Biochemist: The target is the IMS import disulfide relay-system CHCH-CHCH-like Cx9C domain-containing protein from the fungus Rhizophagus. Its site is a hard one: helices that set leucines, isoleucines and aromatics among glutamates, lysines and arginines. A binder has to cover the greasy patches without stranding a charge. Ours is a nanobody, with both chains numbered sequentially from their first residue shown.

Target sequence: MESTLEFVIKHCSTQLELYQRCIENNPKERYNCQKEKNELSKCSEDNNPLLKQIKEQCNEIIQAFEKCLNENETNPEKYCISLLRDLYDCTENVAAKINKKGK

Starting nanobody: QVQLVESGGGLVQAGGSLRLSCAASGRTSSLLAFGWFRQAPGKEREFVAVVMWRSGSTDYAHSVKGRFTISRDNAKNTVYLQMNSLKPEDTAVYYCAVDDGGVSLYGLPYWGQGTQVTVSS

Backbone model:
Amino acid sequence: MESTLEFVIKHCSTQLELYQRCIENNPKERYNCQKEKNELSKCSEDNNPLLKQIKEQCNEIIQAFEKCLNENETNPEKYCISLLRDLYDCTENVAAKINKKGK
Amino acid sequence: QVQLVESGGGLVQAGGSLRLSCAASGRTSSLLAFGWFRQAPGKEREFVAVVMWRSGSTDYAHSVKGRFTISRDNAKNTVYLQMNSLKPEDTAVYYCAVDDGGVSLYGLPYWGQGTQVTVSS
Repeated sequence: MESTLEFVIKHCSTQLELYQRCIENNPKERYNCQKEKNELSKCSEDNNPLLKQIKEQCNEIIQAFEKCLNENETNPEKYCISLLRDLYDCTENVAAKINKKGK
Repeated sequence: QVQLVESGGGLVQAGGSLRLSCAASGRTSSLLAFGWFRQAPGKEREFVAVVMWRSGSTDYAHSVKGRFTISRDNAKNTVYLQMNSLKPEDTAVYYCAVDDGGVSLYGLPYWGQGTQVTVSS
């Protein structure tokens, strides 16, 4: 089974490196890296049908999780960990559907 | 990029215990969460446990709650999964996962290569 990371490294390595550097330089201010995140997301979606389907089918959870992370509260674990669980459930379900349908 | 090295898998009798380890290296400056997933033969991969890296908050799948404990060592960028009271249905490849909050697109984590856990009856 192809890992999302293996795909991104292979096809979007420049965008990945730029985003990683930005996050490293802005560990508490992730919103400063939105441009780099958008460019990585675009590259990944343009080249990976699974990631495109995840964005389409899990968008509300993705946005809620990102908002939780961006608020950077001292104790975000109850809100963000629950949303992370929901996101994992959504992304694994999309992957399972695509495997069954051959897409 | 983050590299993950899992260890601690193996063969154990039902009722026994194992401790899995996962060490992260590379670009680890903004780690968000570590987790464990598993995939049994013929089944889809399932969530097992997660720890939020900074706060230490944890969560577990219902099937392992009370038997498995996830813990962390922030100084070593290492997460552990203590598995007690193992059952044959715990047999699976266990994958370490790390989410660094940004390189992980849409909350998708980096995955390790997996370590086999086999629980014999």

Structural biologist: Everything we say about structure or binding is computed, read from how a structure prediction model scores the interface, and none of it is measured. The starting nanobody is our first baseline. Substitutions that beat the baseline are carried forward; any others are dropped.

Biochemist: Start with D100→N + G107→R, both in CDR3. One removes a negative charge, the other adds a long, positive side chain.

Structural biologist: The pair underperforms the baseline in silico, so the baseline stays. D100 grazes the target's R30, while N100 grazes Q20 instead. Position 107 lies lightly against the target's L87 and Y88, and R107 adds only a light touch on L84. Elsewhere, the binder's V103 loses Q20 and L105 loses L40. Arginine's charge probably gains little beside leucines, though the pair doesn't separate the two effects.

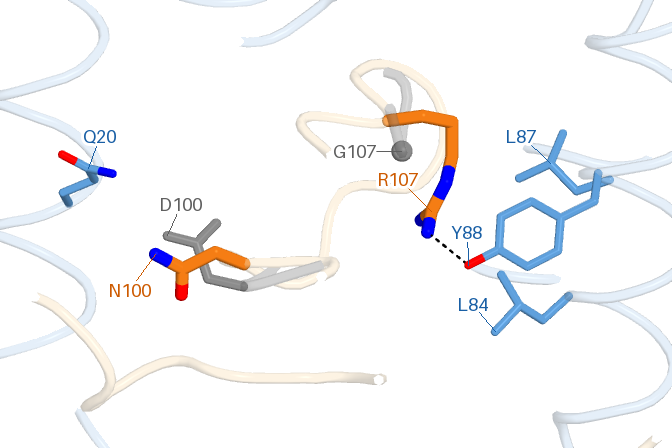
Close-up of D100→N + G107→R with the target's Q20, L84, L87 and Y88; old side chains are gray, new ones orange and target residues blue. In every panel, a dashed line is a polar contact in that particular model; some don't hold up in repeat predictions, and the text doesn't count them.

Biochemist: Next is S55→R in CDR2 + Y106→F in CDR3. The second removes a single hydroxyl.

Structural biologist: Predicted binding is greatly reduced, and the baseline is kept. S55 only brushes the target's E77. Y106 does much more: it hydrogen-bonds to E45 and lies against E45, L51, I54, K55 and I62. The model finds no placement of the variant it trusts, so its new contacts can't be read. One likely factor is that phenylalanine can't replace the hydrogen bond to E45.

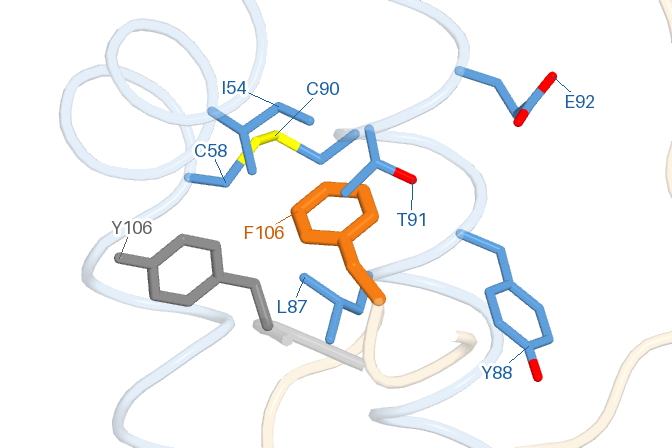
Close-up of Y106→F with the target's I54, C58, L87, Y88, C90, T91 and E92.

Biochemist: Now two glycines, S30→G in CDR1 + D99→G in CDR3.

Structural biologist: This round is predicted to destabilize the complex severely, and the baseline stands. S30 hydrogen-bonds to the target's R30 through its backbone, and D99 lightly touches L84 and Y88. The variant's pose is too uncertain to interpret. Glycine still has a backbone, so losing a side chain doesn't explain the S30 part. Added loop flexibility is a possible reason.

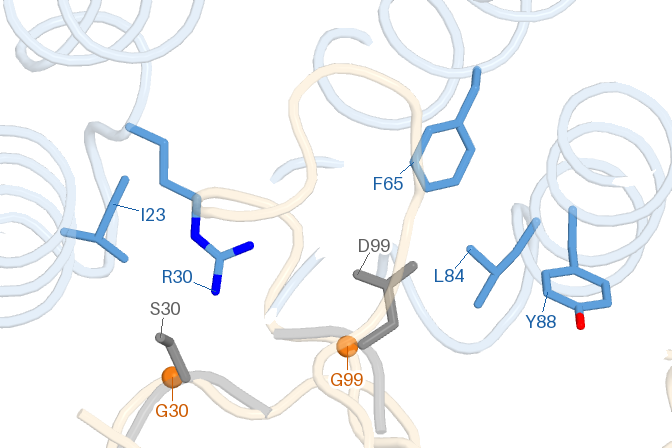
Close-up of S30→G + D99→G with the target's I23, R30, F65, L84 and Y88.

Biochemist: Then Y106→F again, this time with P109→G, both in CDR3.

Structural biologist: The calculation strongly disfavors it, and we keep the baseline. Y106 has the E45 hydrogen bond and the broad contact described earlier, while P109 rests on the target's Y88. No reliable arrangement emerges for the variant. The missing hydroxyl is again a plausible cause, but glycine also removes the side chain facing Y88, so the blame can't be divided.

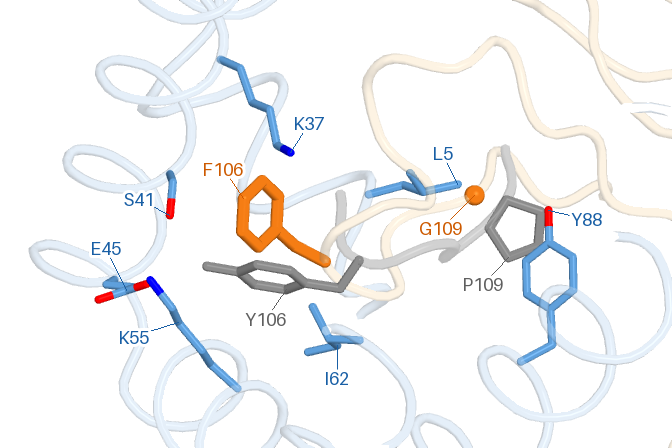
Close-up of Y106→F + P109→G with the target's L5, K37, S41, E45, K55, I62 and Y88.

Biochemist: A33→G in CDR1 + D99→Y in CDR3: one side chain trimmed, one made large and aromatic.

Structural biologist: Predicted affinity falls, so the baseline doesn't move. A33 has a slight contact with the target's L84, and G33 has no steady one. Y99 settles against L84, where D99 only skimmed L84 and Y88. The binder's W111 also gains Y88, but L32 loses F65. These contacts show gains as well as losses, so they don't really explain the result.

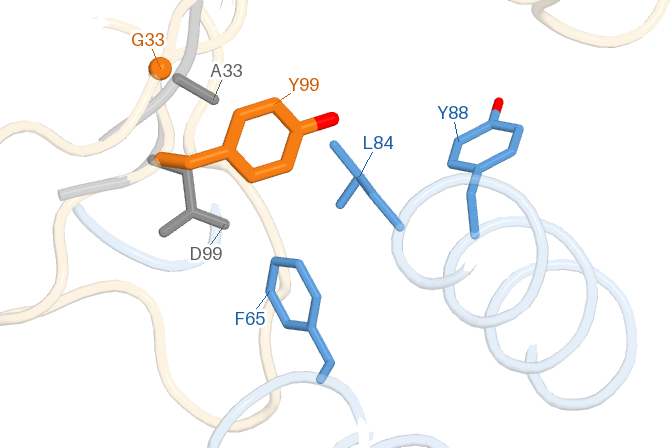
Close-up of A33→G + D99→Y with the target's F65, L84 and Y88.

Biochemist: Two CDR1 substitutions next, S30→G + L32→Y.

Structural biologist: In silico the pair underperforms by a wide margin, and the baseline remains. S30 offers its backbone hydrogen bond to the target's R30, and L32 sits against F65 and L69. The model can't place the variant dependably. Tyrosine may bring an unwelcome polar group to that greasy spot, but S30→G is present too, so neither change can be singled out.

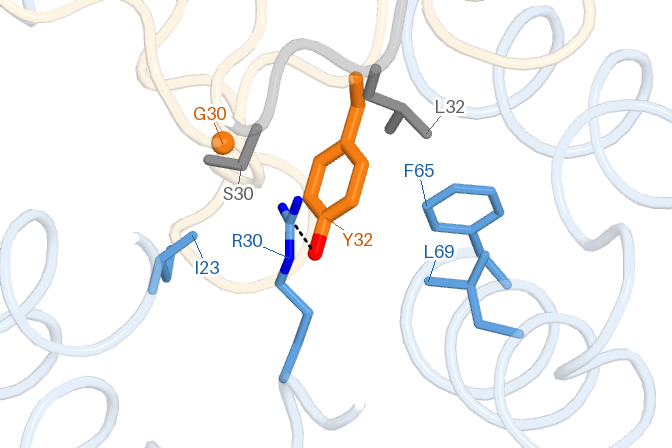
Close-up of S30→G + L32→Y with the target's I23, R30, F65 and L69.

Biochemist: A triple in CDR3: G101→I + V103→S + P109→D.

Structural biologist: Predicted binding drops sharply, and the baseline is unchanged. G101 makes a backbone hydrogen bond to the target's R30, V103 nestles against L16 and Q20, and P109 covers Y88. The variant's interface is unresolved. Serine and aspartate both put polar groups where greasy side chains had been, which may contribute, but three changes at once hide their separate shares.

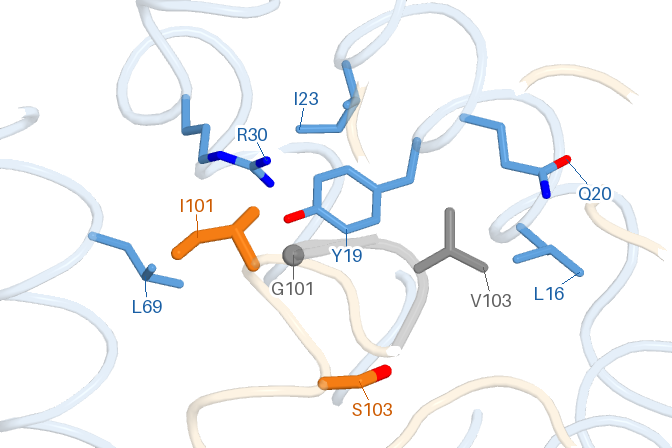
Close-up of G101→I + V103→S with the target's L16, Y19, Q20, I23, R30 and L69.

Biochemist: A33→V in CDR1 + L108→R in CDR3.

Structural biologist: The complex is predicted to be strongly destabilized, so the baseline holds. A33 makes only that light contact with the target's L84. L108 is better buried, lying against T4, I54 and T91. Where the variant would sit is unclear. Putting a charge in place of a greasy leucine is the likelier problem, although the round doesn't isolate it.

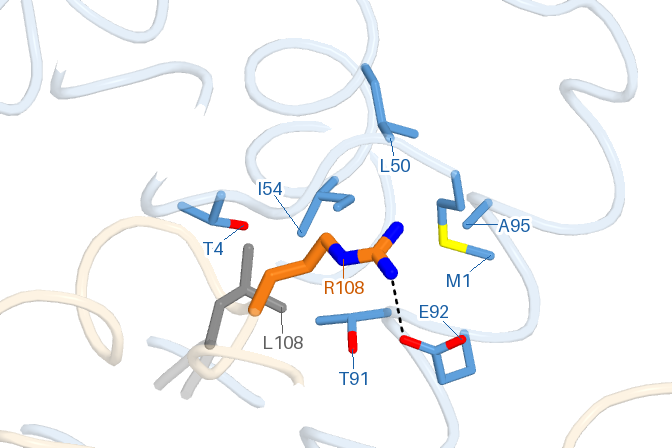
Close-up of L108→R with the target's M1, T4, L50, I54, T91, E92 and A95.

Biochemist: Two small changes: S57→G in CDR2 + G107→A in CDR3.

Structural biologist: The calculation disfavors them, and the baseline stays. Position 57 touches the target's I81 lightly before and after. A107 actually makes firmer contact with L87 and Y88 than G107 does. The listed contacts therefore don't account for the fall, and a fuller contact doesn't guarantee a better prediction.

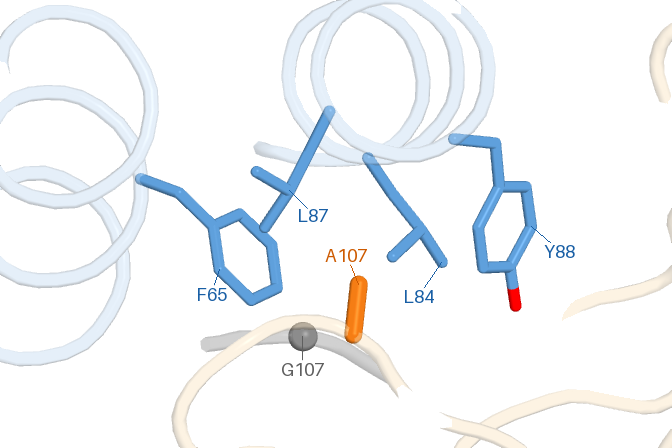
Close-up of G107→A with the target's F65, L84, L87 and Y88.

Biochemist: R54→Y + S55→V in CDR2, together with L108→R in CDR3.

Structural biologist: Predicted affinity falls heavily, and the baseline is retained. R54 has no steady contact with the target, and S55 just brushes E77. L108 is the one with real contacts, to T4, I54 and T91. The model again gives no dependable pose. A charge replacing L108 is a reasonable suspect, now in different company, but still not tested alone.

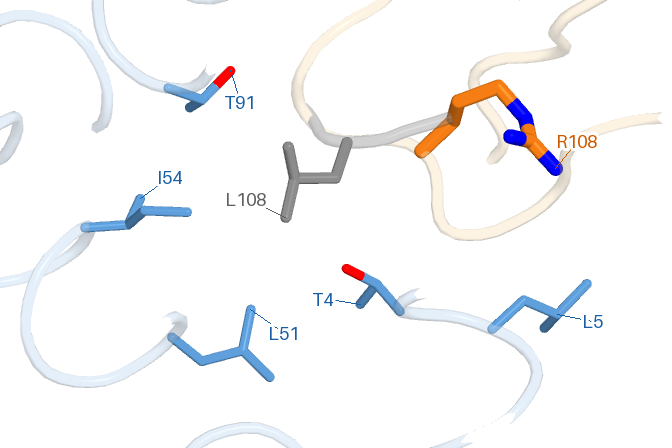
Close-up of L108→R with the target's T4, L5, L51, I54 and T91.

Biochemist: Another CDR3 triple: G101→W + S104→D + Y106→W. That is two tryptophans and a negative charge.

Structural biologist: This one outperforms the baseline in silico and replaces it. G101 had only its backbone hydrogen bond to the target's R30; W101 covers I23 and R30. S104 had no steady contact, whereas D104 forms a salt bridge with K55, hydrogen-bonds to S41 and lies against K37, despite sitting near the like-charged E66. W106 leaves Y106's surroundings for F65 and E66, and hydrogen-bonds to E66. The binder's D99 and G102 gain hydrogen bonds to Y88 and Q20, the latter through the backbone. V103 loses Q20 and L105 loses L40. The new aromatic surface and the opposite-charge pairing plausibly outweigh those losses, as a group.

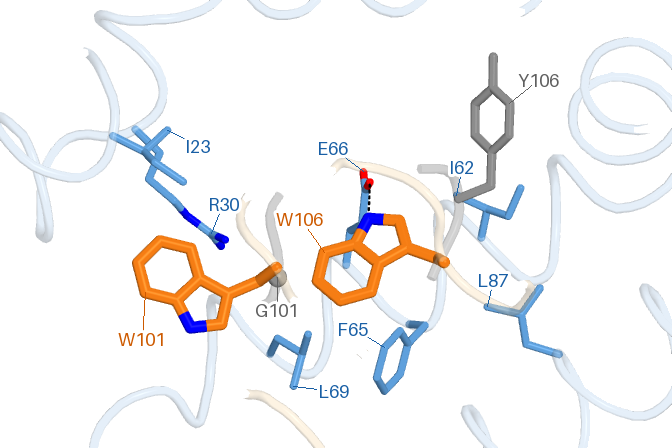
Close-up of G101→W + Y106→W with the target's I23, R30, I62, F65, E66, L69 and L87.

Biochemist: On that baseline, D99→T + P109→W, both in CDR3.

Structural biologist: Predicted binding is improved by a large step, and the pair joins the baseline. D99 hydrogen-bonds to the target's Y88 and lies against it, while T99 only grazes L84. P109 also sits on Y88, but W109 moves to L84. The whole pose shifts. The binder's S30 reaches Q20, and D100 and the backbone of W101 hydrogen-bond to it. In exchange, Q1 loses its hydrogen bond to Q20, R45 its salt bridge with E92, and F47 its contact with Y88. Tryptophan's large greasy surface suits L84, but with the pose moving, the gain belongs to the pair.

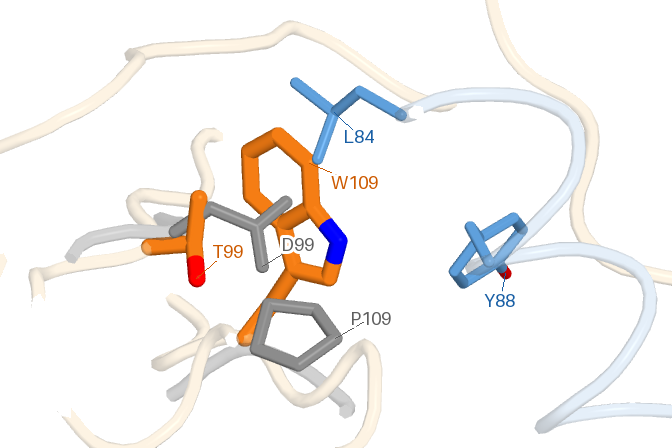
Close-up of D99→T + P109→W with the target's L84 and Y88.

Biochemist: W101→N + L105→N, two asparagines in CDR3.

Structural biologist: They underperform the baseline badly, so it stays. W101 covers the target's I23, R30 and L69, with a backbone hydrogen bond to Q20. N101 keeps only R30, now also through a backbone hydrogen bond. L105 lies against K37 and L40; N105 has no steady contact. The pose shifts, and Q20 loses S30 and D100. W106 trades V8 for I62, while Q1 gains L5 and R45 regains E92. Small polar side chains probably can't replace the lost greasy surface.

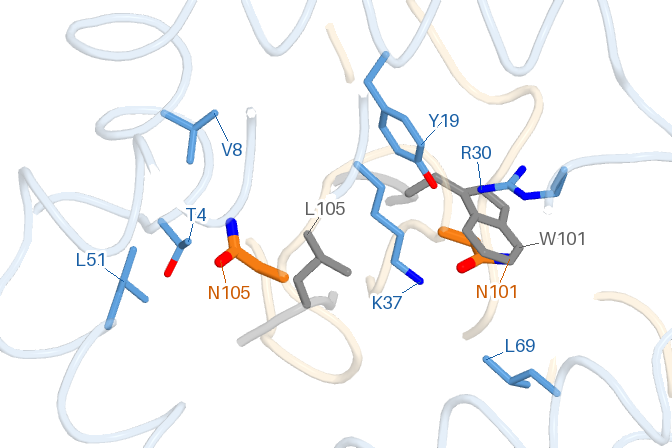
Close-up of W101→N + L105→N with the target's T4, V8, Y19, R30, K37, L51 and L69.

Biochemist: M52→R in CDR2 + L108→Y in CDR3.

Structural biologist: The pair is predicted to destabilize the complex greatly, and the baseline is kept. M52 sits on the target's I81, and L108 now sits on T4. No trustworthy pose comes back for the variant. Arginine's charge is a poor match for isoleucine, which may be part of it, but the effect of tyrosine at 108 can't be separated.

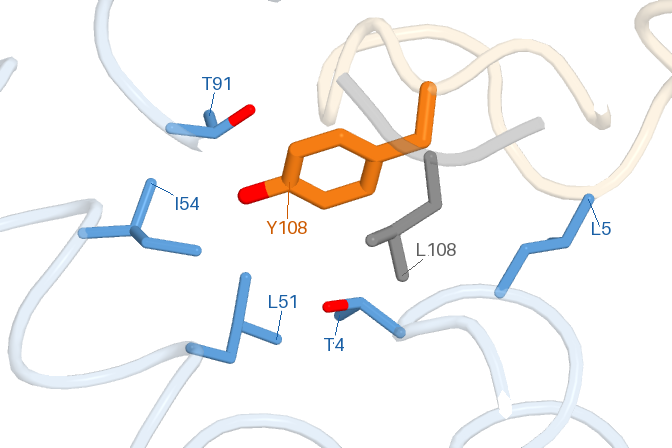
Close-up of L108→Y with the target's T4, L5, L51, I54 and T91.

Biochemist: L31→I in CDR1 + D100→N in CDR3, two conservative swaps.

Structural biologist: The calculation favors them, and they enter the baseline. Position 31 has no steady contact either way. D100 hydrogen-bonds to the target's Q20, while N100 merely grazes it; the binder's Q1 picks up a hydrogen bond to Q20. That looks like an exchange rather than a net gain, so the contacts leave the improvement largely unexplained.

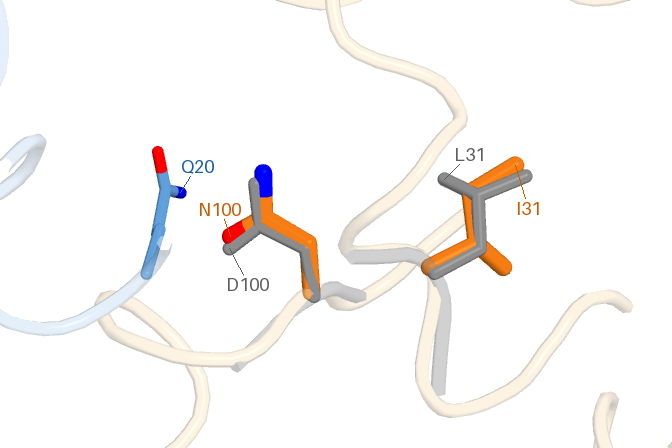
Close-up of L31→I + D100→N with the target's Q20.

Biochemist: G102→I + W106→I, both in CDR3.

Structural biologist: Predicted affinity falls steeply, and the baseline stays. G102 lightly touches the target's L16, Y19 and L40; I102 presses on Y19 and Q20. W106 spans V8, L40, S41, S44, E45, L51 and I54, hydrogen-bonds to E45, and adds a backbone hydrogen bond to T91. I106 has only F65 and E66. The pose shifts, costing S30 its contact with Q20 and R54 its hydrogen bond to the backbone of P27. R27 gains a salt bridge with E17, and D104 regains S41. Isoleucine is smaller than tryptophan and has no polar group to offer E45, a likely part of the loss.

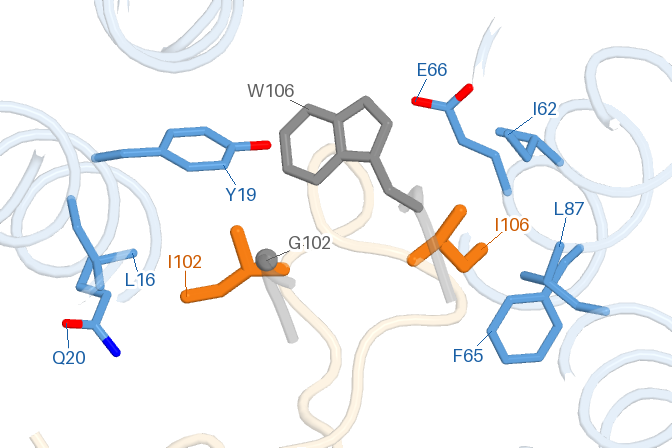
Close-up of G102→I + W106→I with the target's L16, Y19, Q20, I62, F65, E66 and L87.

Biochemist: S30→G in CDR1 + S57→I in CDR2.

Structural biologist: In silico this is far below the baseline, which remains in place. S30 sits against the target's Q20; G30 makes a backbone hydrogen bond to E24 instead. S57 hydrogen-bonds to the backbone of P76, while I57 lies against E77 and K78. The binder's Q1 loses L16 and Q20, and R27 loses its packing against Q20. Isoleucine's side chain can't hydrogen-bond, a plausible cost at 57, but S30→G may matter as well.

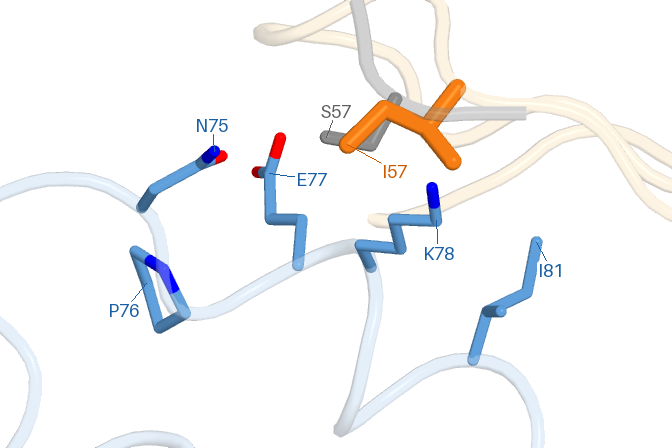
Close-up of S57→I with the target's N75, P76, E77, K78 and I81.

Biochemist: Where does that leave the design?

Structural biologist: The best design is the baseline with L31→I, D99→T, D100→N, G101→W, S104→D, Y106→W and P109→W. Its predicted binding is far better than the starting nanobody's, and its modelled interface is confident.

Final nanobody: QVQLVESGGGLVQAGGSLRLSCAASGRTSSILAFGWFRQAPGKEREFVAVVMWRSGSTDYAHSVKGRFTISRDNAKNTVYLQMNSLKPEDTAVYYCAVTNWGVDLWGLWYWGQGTQVTVSS

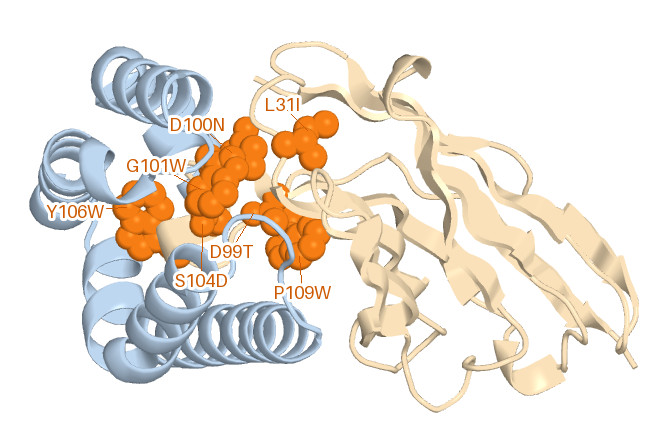
The whole final complex, with the target pale blue, the binder pale orange and the side chains that differ from the start shown as orange spheres.

Biochemist: So what does this target want from a binder?

Structural biologist: The predictions favor a CDR3 rich in large, greasy side chains. Position 106 wants an aromatic that can also hydrogen-bond: tyrosine and tryptophan serve, while rounds with phenylalanine or isoleucine fail. Tryptophan at 101 covers the target's I23, R30 and L69, and W109 covers L84, though it was tested only alongside T99. Leucine looks best kept at 105 and 108; asparagine at the first, and arginine or tyrosine at the second, appear only in losing rounds.

Biochemist: And the polar positions?

Structural biologist: Serine is favored at 30, near the target's Q20, and at 57, by the backbone of P76. R27 pairs with E24, and D59 with R85. D104 arrives in a winning round, but its first contacts aren't among the final design's main ones, so its value is less certain. What to avoid is charge against the greasy patches, as at 52 and 108, and glycine at 30. Nearly all of this comes from combined substitutions, so these are leanings until each change is tested alone.